# Mutating a minibinder against a type 1 fimbrial protein

The target was a type 1 fimbrial protein from Enterobacteriaceae.

Target sequence: MKKIAMIVAMLTVSASGFAASGDVIGTGNQNVTGSLNSSTCAVSFPSDVTLPNITTADYASASQYGLIGNASVSAGNISFNGCTGQNVKVVINSPNNKSSNGIMAFPTLNGSNQSVVGIVLKEGISNKYVRVDGQESSNLMFTVDQDSFAIPVQVEALRASGSSMNSATSGTLSAQFTYTATYQ

Starting binder sequence: PKLSEFISEDDFNPELYSTEELEEGLAELKRADAEAEAAGDKSLAATSGKTQRGFGMSAIEETLAERRRAQ

A model of the two together, with the target as the first chain:
Amino acid sequence: MKKIAMIVAMLTVSASGFAASGDVIGTGNQNVTGSLNSSTCAVSFPSDVTLPNITTADYASASQYGLIGNASVSAGNISFNGCTGQNVKVVINSPNNKSSNGIMAFPTLNGSNQSVVGIVLKEGISNKYVRVDGQESSNLMFTVDQDSFAIPVQVEALRASGSSMNSATSGTLSAQFTYTATYQ
Amino acid sequence: PKLSEFISEDDFNPELYSTEELEEGLAELKRADAEAEAAGDKSLAATSGKTQRGFGMSAIEETLAERRRAQ
């Protein structure tokens, strides 16, 4: 008769409830992830603009090198972000014909060159006009002292000539400006 | 040259003038600009004149700055 089945004692001895000081209860892994992004000085430039309309009468009434009528518009800013402590320079070049002093670009009129209306750029830190001939402007060199640094830009049309303009003159004025910001 | 000679010429080029002539012209433009500012005239004619003086001053100052850098 079966006496042997009771001898299959469970030889598994559980030591649960008796832990010694320093025994490991368990281990776990923690993954920590994140991103490290490059921090660079960034620049943005003024947008395209359309000047207020001008008339040949506005031109006739302007001083030579004076504003024609109300032909002035804000182009927004040259903006430096994350550039604190950097020395920066902005150089502006126009593919249009330019005055000998390099501060005025002559827009095309209906795609043709002309030199009686000039376009100038005025920076809003010192309210001075800047070079547009690819040469350095003394008023576009800065030591940036804050993380958001902005240089307002105003676009103006000036009377470039002492000569009269035919009162029947009409068309589209067009000029282009390329901005280049560099470290000094 | 006098202020009227600088402003009245087509294709004004400060490089054609001596440093002394440019400094004198700049001083005259600054005085005229200060007098116009004190008058407070906001007409289109006054605005055109202010812009004319601003253009002249900027052109002269840039030429003077270039000459200083070249020294």

All structures and binding outcomes here were predicted computationally, and none was measured in an experiment.

## 1. Ser8→Val and Ala59→Leu

From what the model said, Ser8→Val with Ala59→Leu likely diminished binding greatly relative to the starting design, which remained the reference (the best design so far). Ser8, in the binder's first helix, had only grazed target Gln64, while Ala59, in its third helix, had rested against target Asn101. The variant could not be placed reliably on the target. Leucine may have been too large for the space beside Asn101, but neither mutation was tested alone.

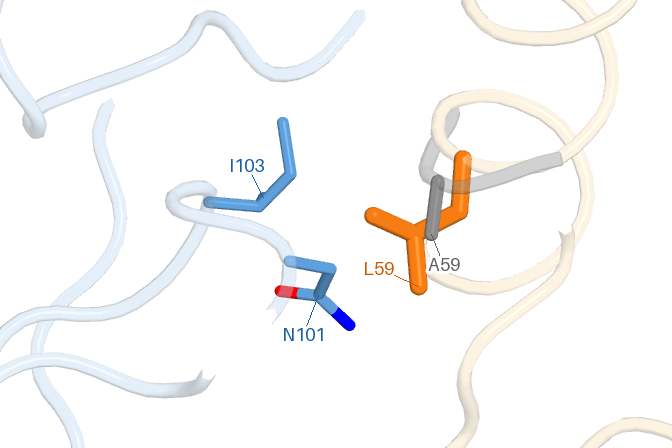
Ala59→Leu near target Asn101 and Ile103, with the old side chain in gray, the new one in orange and target residues in blue. Dashes in these pictures mark polar contacts in a single prediction; some don't hold up in repeat predictions, and the text doesn't count them.

## 2. Gly49→Glu

Here Gly49→Glu raised predicted binding, and the variant became the reference. Glycine and glutamate alike only brushed target Ser63, so direct contacts did not explain the gain. Elsewhere, binder Ile7 gained packing against target Tyr65, binder Phe55 reached target Tyr129, and the backbone hydrogen bonds of binder loop residues 9–11 were rearranged. Because glycine tends to destabilize helices, replacing it may have steadied the third helix.

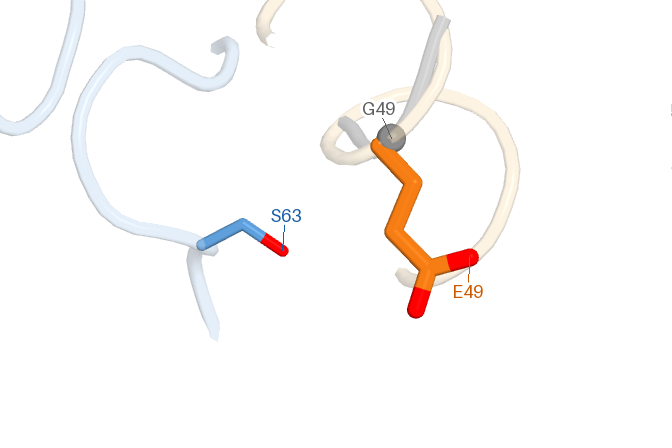
Gly49→Glu beside target Ser63.

## 3. Thr51→Met and Gln52→Trp

Set against the reference, Thr51→Met with Gln52→Trp fell far short in predicted binding. In the third helix, Thr51 had nestled against target Gly66, Leu67 and Leu158. Gln52 had lain against target Ser63 and Tyr65 and hydrogen-bonded to the backbone of that loop. The model found no dependable arrangement for the variant, suggesting that this closely fitted patch could not take both larger side chains.

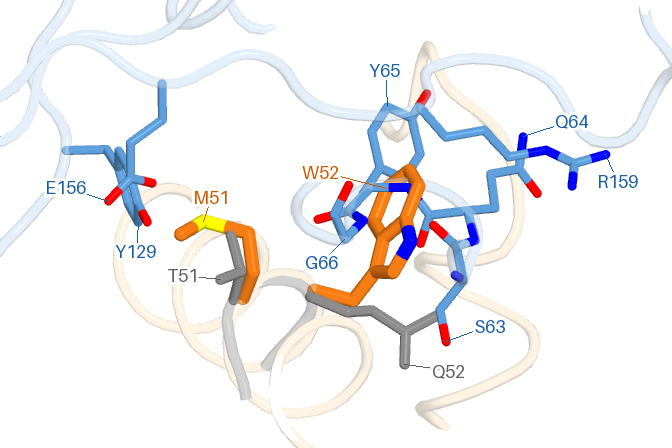
Thr51→Met and Gln52→Trp laid onto the reference pose, with target Ser63, Gln64, Tyr65 and Gly66 among the residues drawn.

## 4. Phe12→Ile and Ala65→Leu

According to the model, Phe12→Ile with Ala65→Leu likely weakened binding severely. Phe12, in the binder's loop, had packed against target Tyr65 and hydrogen-bonded through its backbone to target Asn101. Binder Ala65 had scarcely reached target Ser138. No trustworthy complex emerged. Losing the contact between two aromatic rings was a plausible cause, although the new leucine could also have contributed.

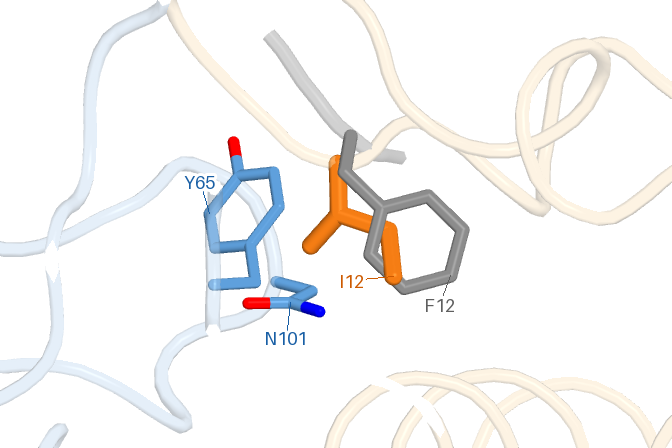
Phe12→Ile beside target Tyr65 and Asn101.

## 5. Thr51→Tyr and Gln52→Phe

Here Thr51→Tyr with Gln52→Phe sharply lowered predicted binding. Two rings replaced the compact threonine beside target Gly66 and Leu67 and the amide that had bonded to the backbone of target Gln64. As in variant 3, the binder's placement became uncertain. Two different bulky pairs had now fared alike, which pointed to crowding, loss of polar contacts, or both.

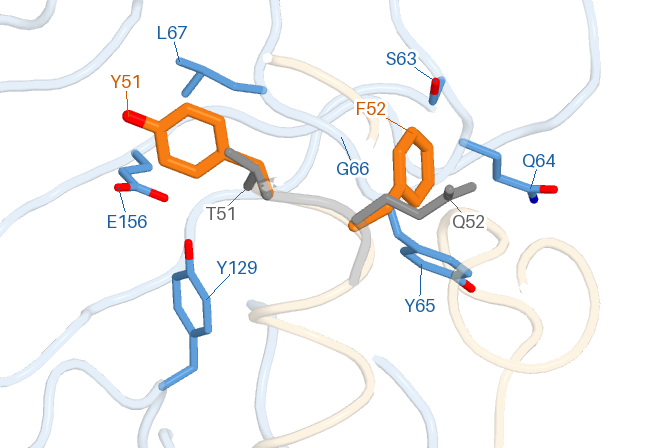
Thr51→Tyr and Gln52→Phe laid onto the reference pose, near target Ser63 through Leu67, Tyr129 and Glu156.

## 6. Phe12→Tyr

Phe12→Tyr underperformed the reference in modelled binding. The ring still lay against target Tyr65, and the residue's backbone kept its hydrogen bond to target Asn101 while adding one to Tyr65. Nearby, however, binder Asp10 lost its hydrogen bond to target Gln64 and its packing against target Ser161. Accommodating the extra hydroxyl may have shifted the loop at a neighbor's expense.

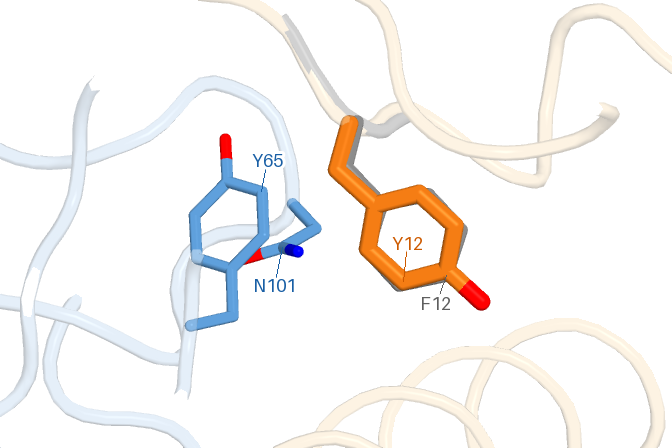
Phe12→Tyr beside target Tyr65 and Asn101.

## 7. Glu62→Gln and Arg69→Leu

The model indicated that Glu62→Gln with Arg69→Leu likely reduced binding by a wide margin. Glu62 had packed against target Arg131 and Ser137 and hydrogen-bonded to both the backbone and side chain of target Ser138. Arg69 had only skimmed target Glu136 and Ser138. Neither replacement held a lasting contact. A carboxylate probably suited this patch of hydrogen-bond donors and positive charge better than a neutral amide, though the two mutations were not separated.

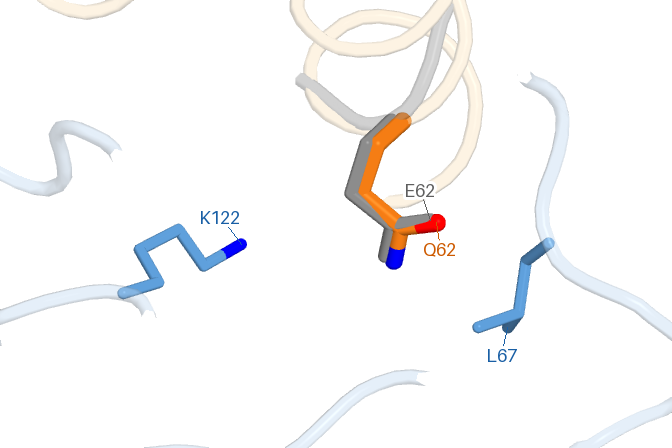
Glu62→Gln with the old binder laid onto the new pose, near target Leu67 and Lys122.

## 8. Gln52→Val

Here Gln52→Val lowered computed binding. Valine preserved the packing and the backbone-to-backbone hydrogen bond with target Tyr65, but gave up the contact with target Ser63 and the bond to the backbone of target Gln64. Binder Ser48 also lost its bond to the Ser63 backbone. This single mutation suggested that glutamine's reach and amide mattered, since a short, branched hydrocarbon offers neither.

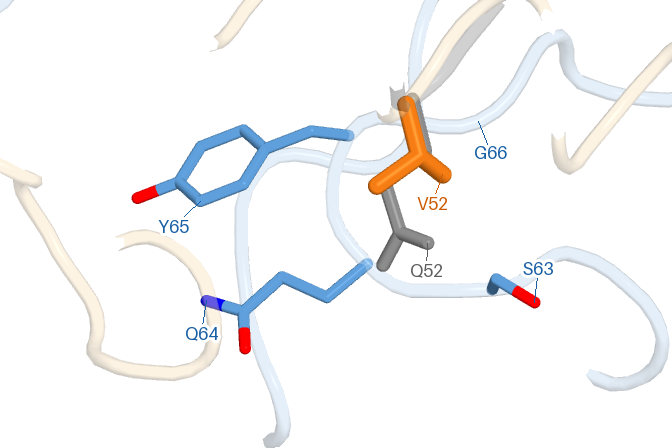
Gln52→Val beside target Ser63, Gln64, Tyr65 and Gly66.

## 9. Gly54→Glu and Phe55→Tyr

Gly54→Glu with Phe55→Tyr outperformed the reference in predicted binding. Gly54 had hardly touched target Tyr129, whereas Glu54 formed a salt bridge with target Lys122. Tyr55 retained phenylalanine's packing against target Tyr65, Ile103, Met104, Val120, Tyr129 and Leu158, and added a hydrogen bond to target Asn101.

Each mutation thus supplied a polar partner while the ring stayed in its largely hydrophobic pocket. Either or both could have produced the gain. They were carried forward with Gly49→Glu as the new reference.

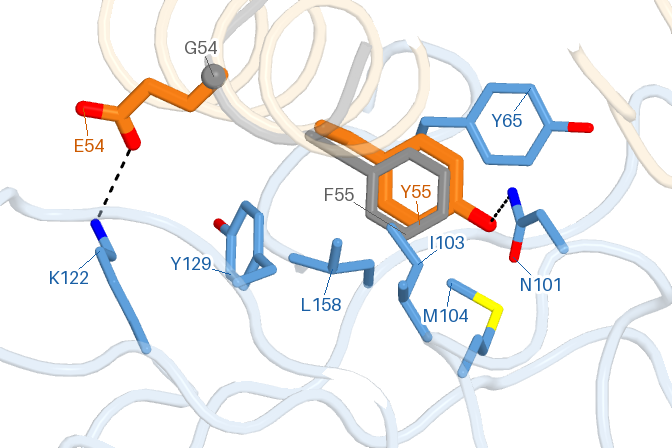
Gly54→Glu and Phe55→Tyr among target Tyr65, Asn101, Ile103, Met104, Lys122, Tyr129 and Leu158.

## 10. Leu3→Tyr

From what the model said, Leu3→Tyr likely had no appreciable effect on binding, so it was not kept. Neither side chain made a persistent contact from this position in the first helix, which apparently lay outside the interface.

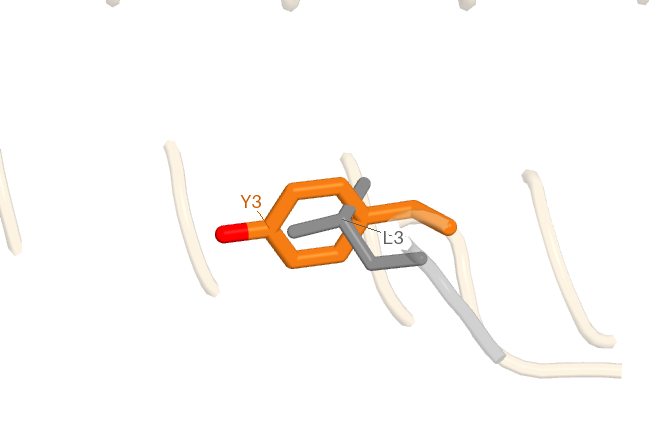
Leu3→Tyr, with no target residue close enough to be drawn.

## 11. Thr47→Arg

Here Thr47→Arg kept predicted binding about steady and was not adopted. Threonine had made only glancing contact with target Leu67, while arginine packed against it and hydrogen-bonded to target Asn70. The added contacts brought no clear benefit, perhaps because ordering a long, flexible side chain and stripping away its water offset them.

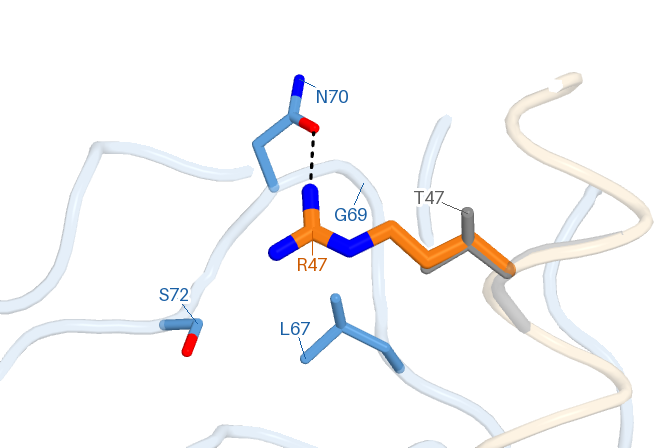
Thr47→Arg near target Leu67, Gly69, Asn70 and Ser72.

## 12. Asn13→Asp and Thr47→Arg

Asn13→Asp with Thr47→Arg roughly matched the reference in modelled binding. Aspartate lay against target Ser100 as asparagine had, and Arg47 again reached target Leu67 and Asn70. Adding a negative charge to the binder's loop revealed no hidden advantage of the arginine, and neither mutation was retained.

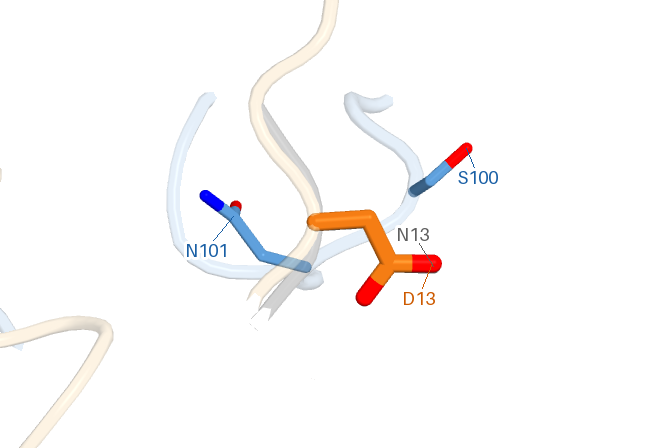
Asn13→Asp beside target Ser100 and Asn101.

## 13. Phe6→Leu and Gln52→Tyr

By the model's account, Phe6→Leu with Gln52→Tyr likely diminished binding. Binder position 6 had no stable target contact before or after. Tyr52, like valine earlier, kept its packing and backbone bond with target Tyr65 but lost the contacts with target Ser63 and Gln64. The repeated pattern supported a specific role for glutamine, although an effect of Leu6 on the binder's own fold could not be excluded.

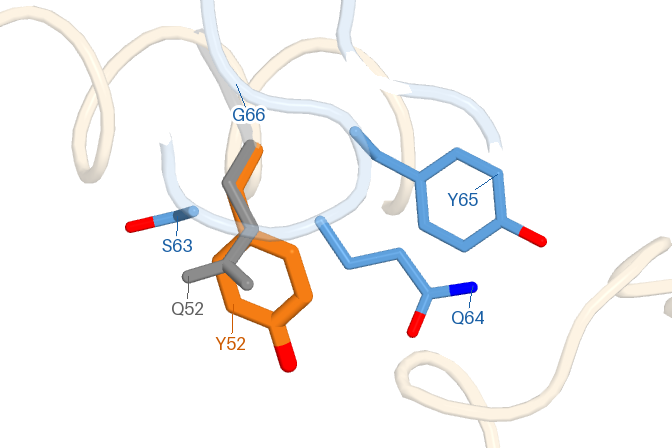
Gln52→Tyr beside target Ser63, Gln64, Tyr65 and Gly66.

## 14. Asn13→Asp

Here Asn13→Asp alone left expected binding essentially unchanged, and the reference stood. Both side chains, which are similar in shape, rested against target Ser100. Together with variant 12, this suggested that the contact was indifferent to the choice of amide or carboxylate.

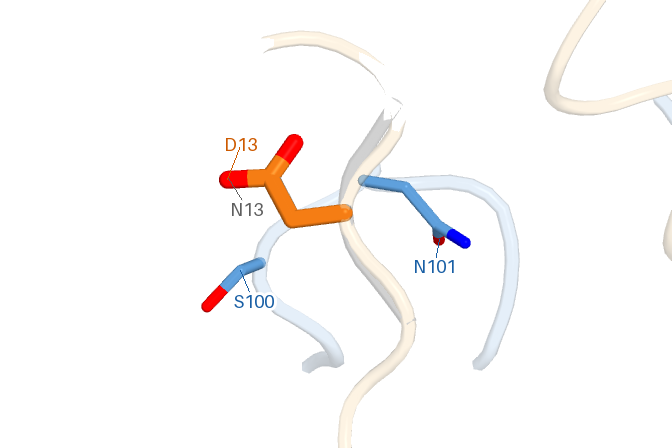
Asn13→Asp near target Ser100 and Asn101.

## 15. Ile7→Tyr

Ile7→Tyr came out about level with the reference in predicted binding and was set aside. In this reference, Ile7 only skirted target Gln64 and Tyr65, and tyrosine merely grazed Tyr65. Placing an aromatic ring near another was not enough to create useful packing.

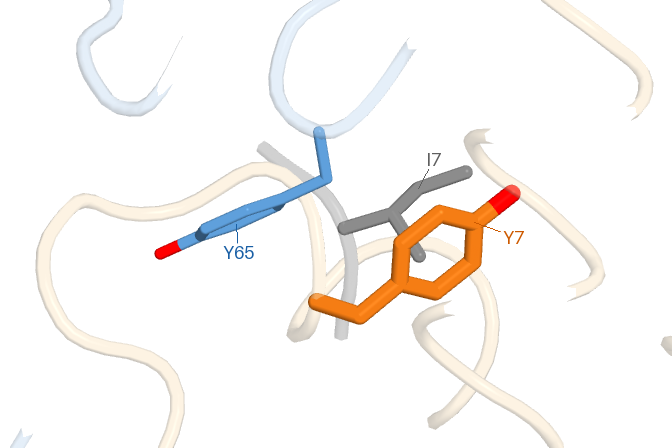
Ile7→Tyr near target Tyr65.

## 16. Ser48→Asn and Glu62→Leu

Judging by the model, Ser48→Asn with Glu62→Leu likely weakened binding. Asn48 kept serine's contacts with target Ser63 and Gly66 and reached target Ala62, but lost the hydrogen bond to the backbone of target Leu67. Leu62 packed against target Val130 and Ser137, giving up target Arg131 and the hydrogen bonds to target Ser138.

Binder Thr51 also lost its bond to target Leu67, and a new salt bridge between binder Arg69 and target Glu136 did not rescue the variant. The missing hydrogen bonds were a reasonable explanation, but neither mutation could be blamed alone.

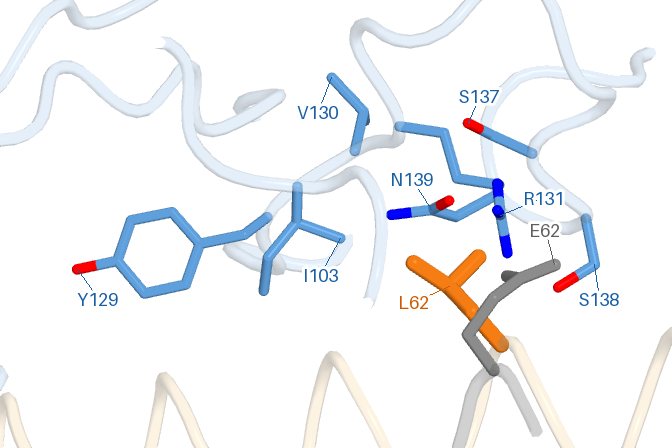
Glu62→Leu among target residues including Val130, Arg131, Ser137 and Ser138.

## 17. Glu9→Arg

Here Glu9→Arg held computed binding about steady and was not carried forward. Both residues hydrogen-bonded to target Tyr65 through their backbone, which probably explained why reversing the side chain's charge mattered so little. Binder Asn13 gained a hydrogen bond to target Ser100 without evident benefit.

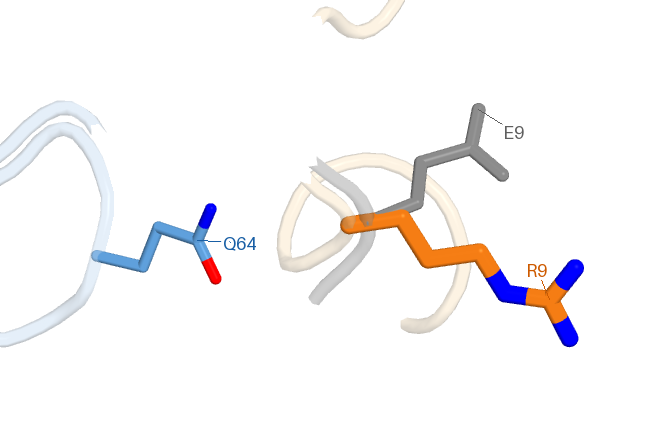
Glu9→Arg near target Gln64.

## The final design and what the predictions favored

The best design was variant 9, which carried Gly49→Glu, Gly54→Glu and Phe55→Tyr. It was predicted to bind better than the starting design, and its interface was modelled with confidence.

Final binder sequence: PKLSEFISEDDFNPELYSTEELEEGLAELKRADAEAEAAGDKSLAATSEKTQREYGMSAIEETLAERRRAQ

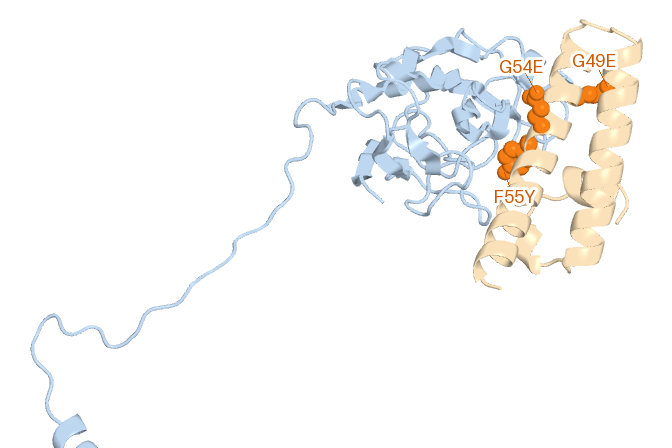
The whole final complex, with the target in pale blue, the binder in pale orange and side chains that differ from the start as orange spheres.

The predictions favored a third helix centered on an aromatic residue at position 55, seated among target Tyr65, Ile103, Met104, Val120, Tyr129 and Leu158. The best combination paired tyrosine there, bonded to target Asn101, with glutamate at 54 facing target Lys122. Glutamate was also preferred to glycine at 49, possibly for helix stability.

Along the target's loop from Ser63 to Leu67, the favored binder residues were polar ones able to bond to backbone: small Ser48 and Thr51, and the longer Gln52. Farther along the helix, Glu62 engaged target Arg131 and Ser138, though it was only ever mutated alongside another residue. Binder Ser58 and Glu61 met target Tyr129 and Lys128, respectively, and were never varied. In the binder's loop, Asp10 and Asp11 supplied hydrogen bonds, and phenylalanine was preferred at 12 against target Tyr65.

The mutations tried at binder positions 3, 7, 9, 13 and 47 made little predicted difference. The predictions argued against bulky pairs at 51 and 52, against replacing Gln52 or Phe12 and, more tentatively, against enlarging Ala59 or removing the carboxylate at 62.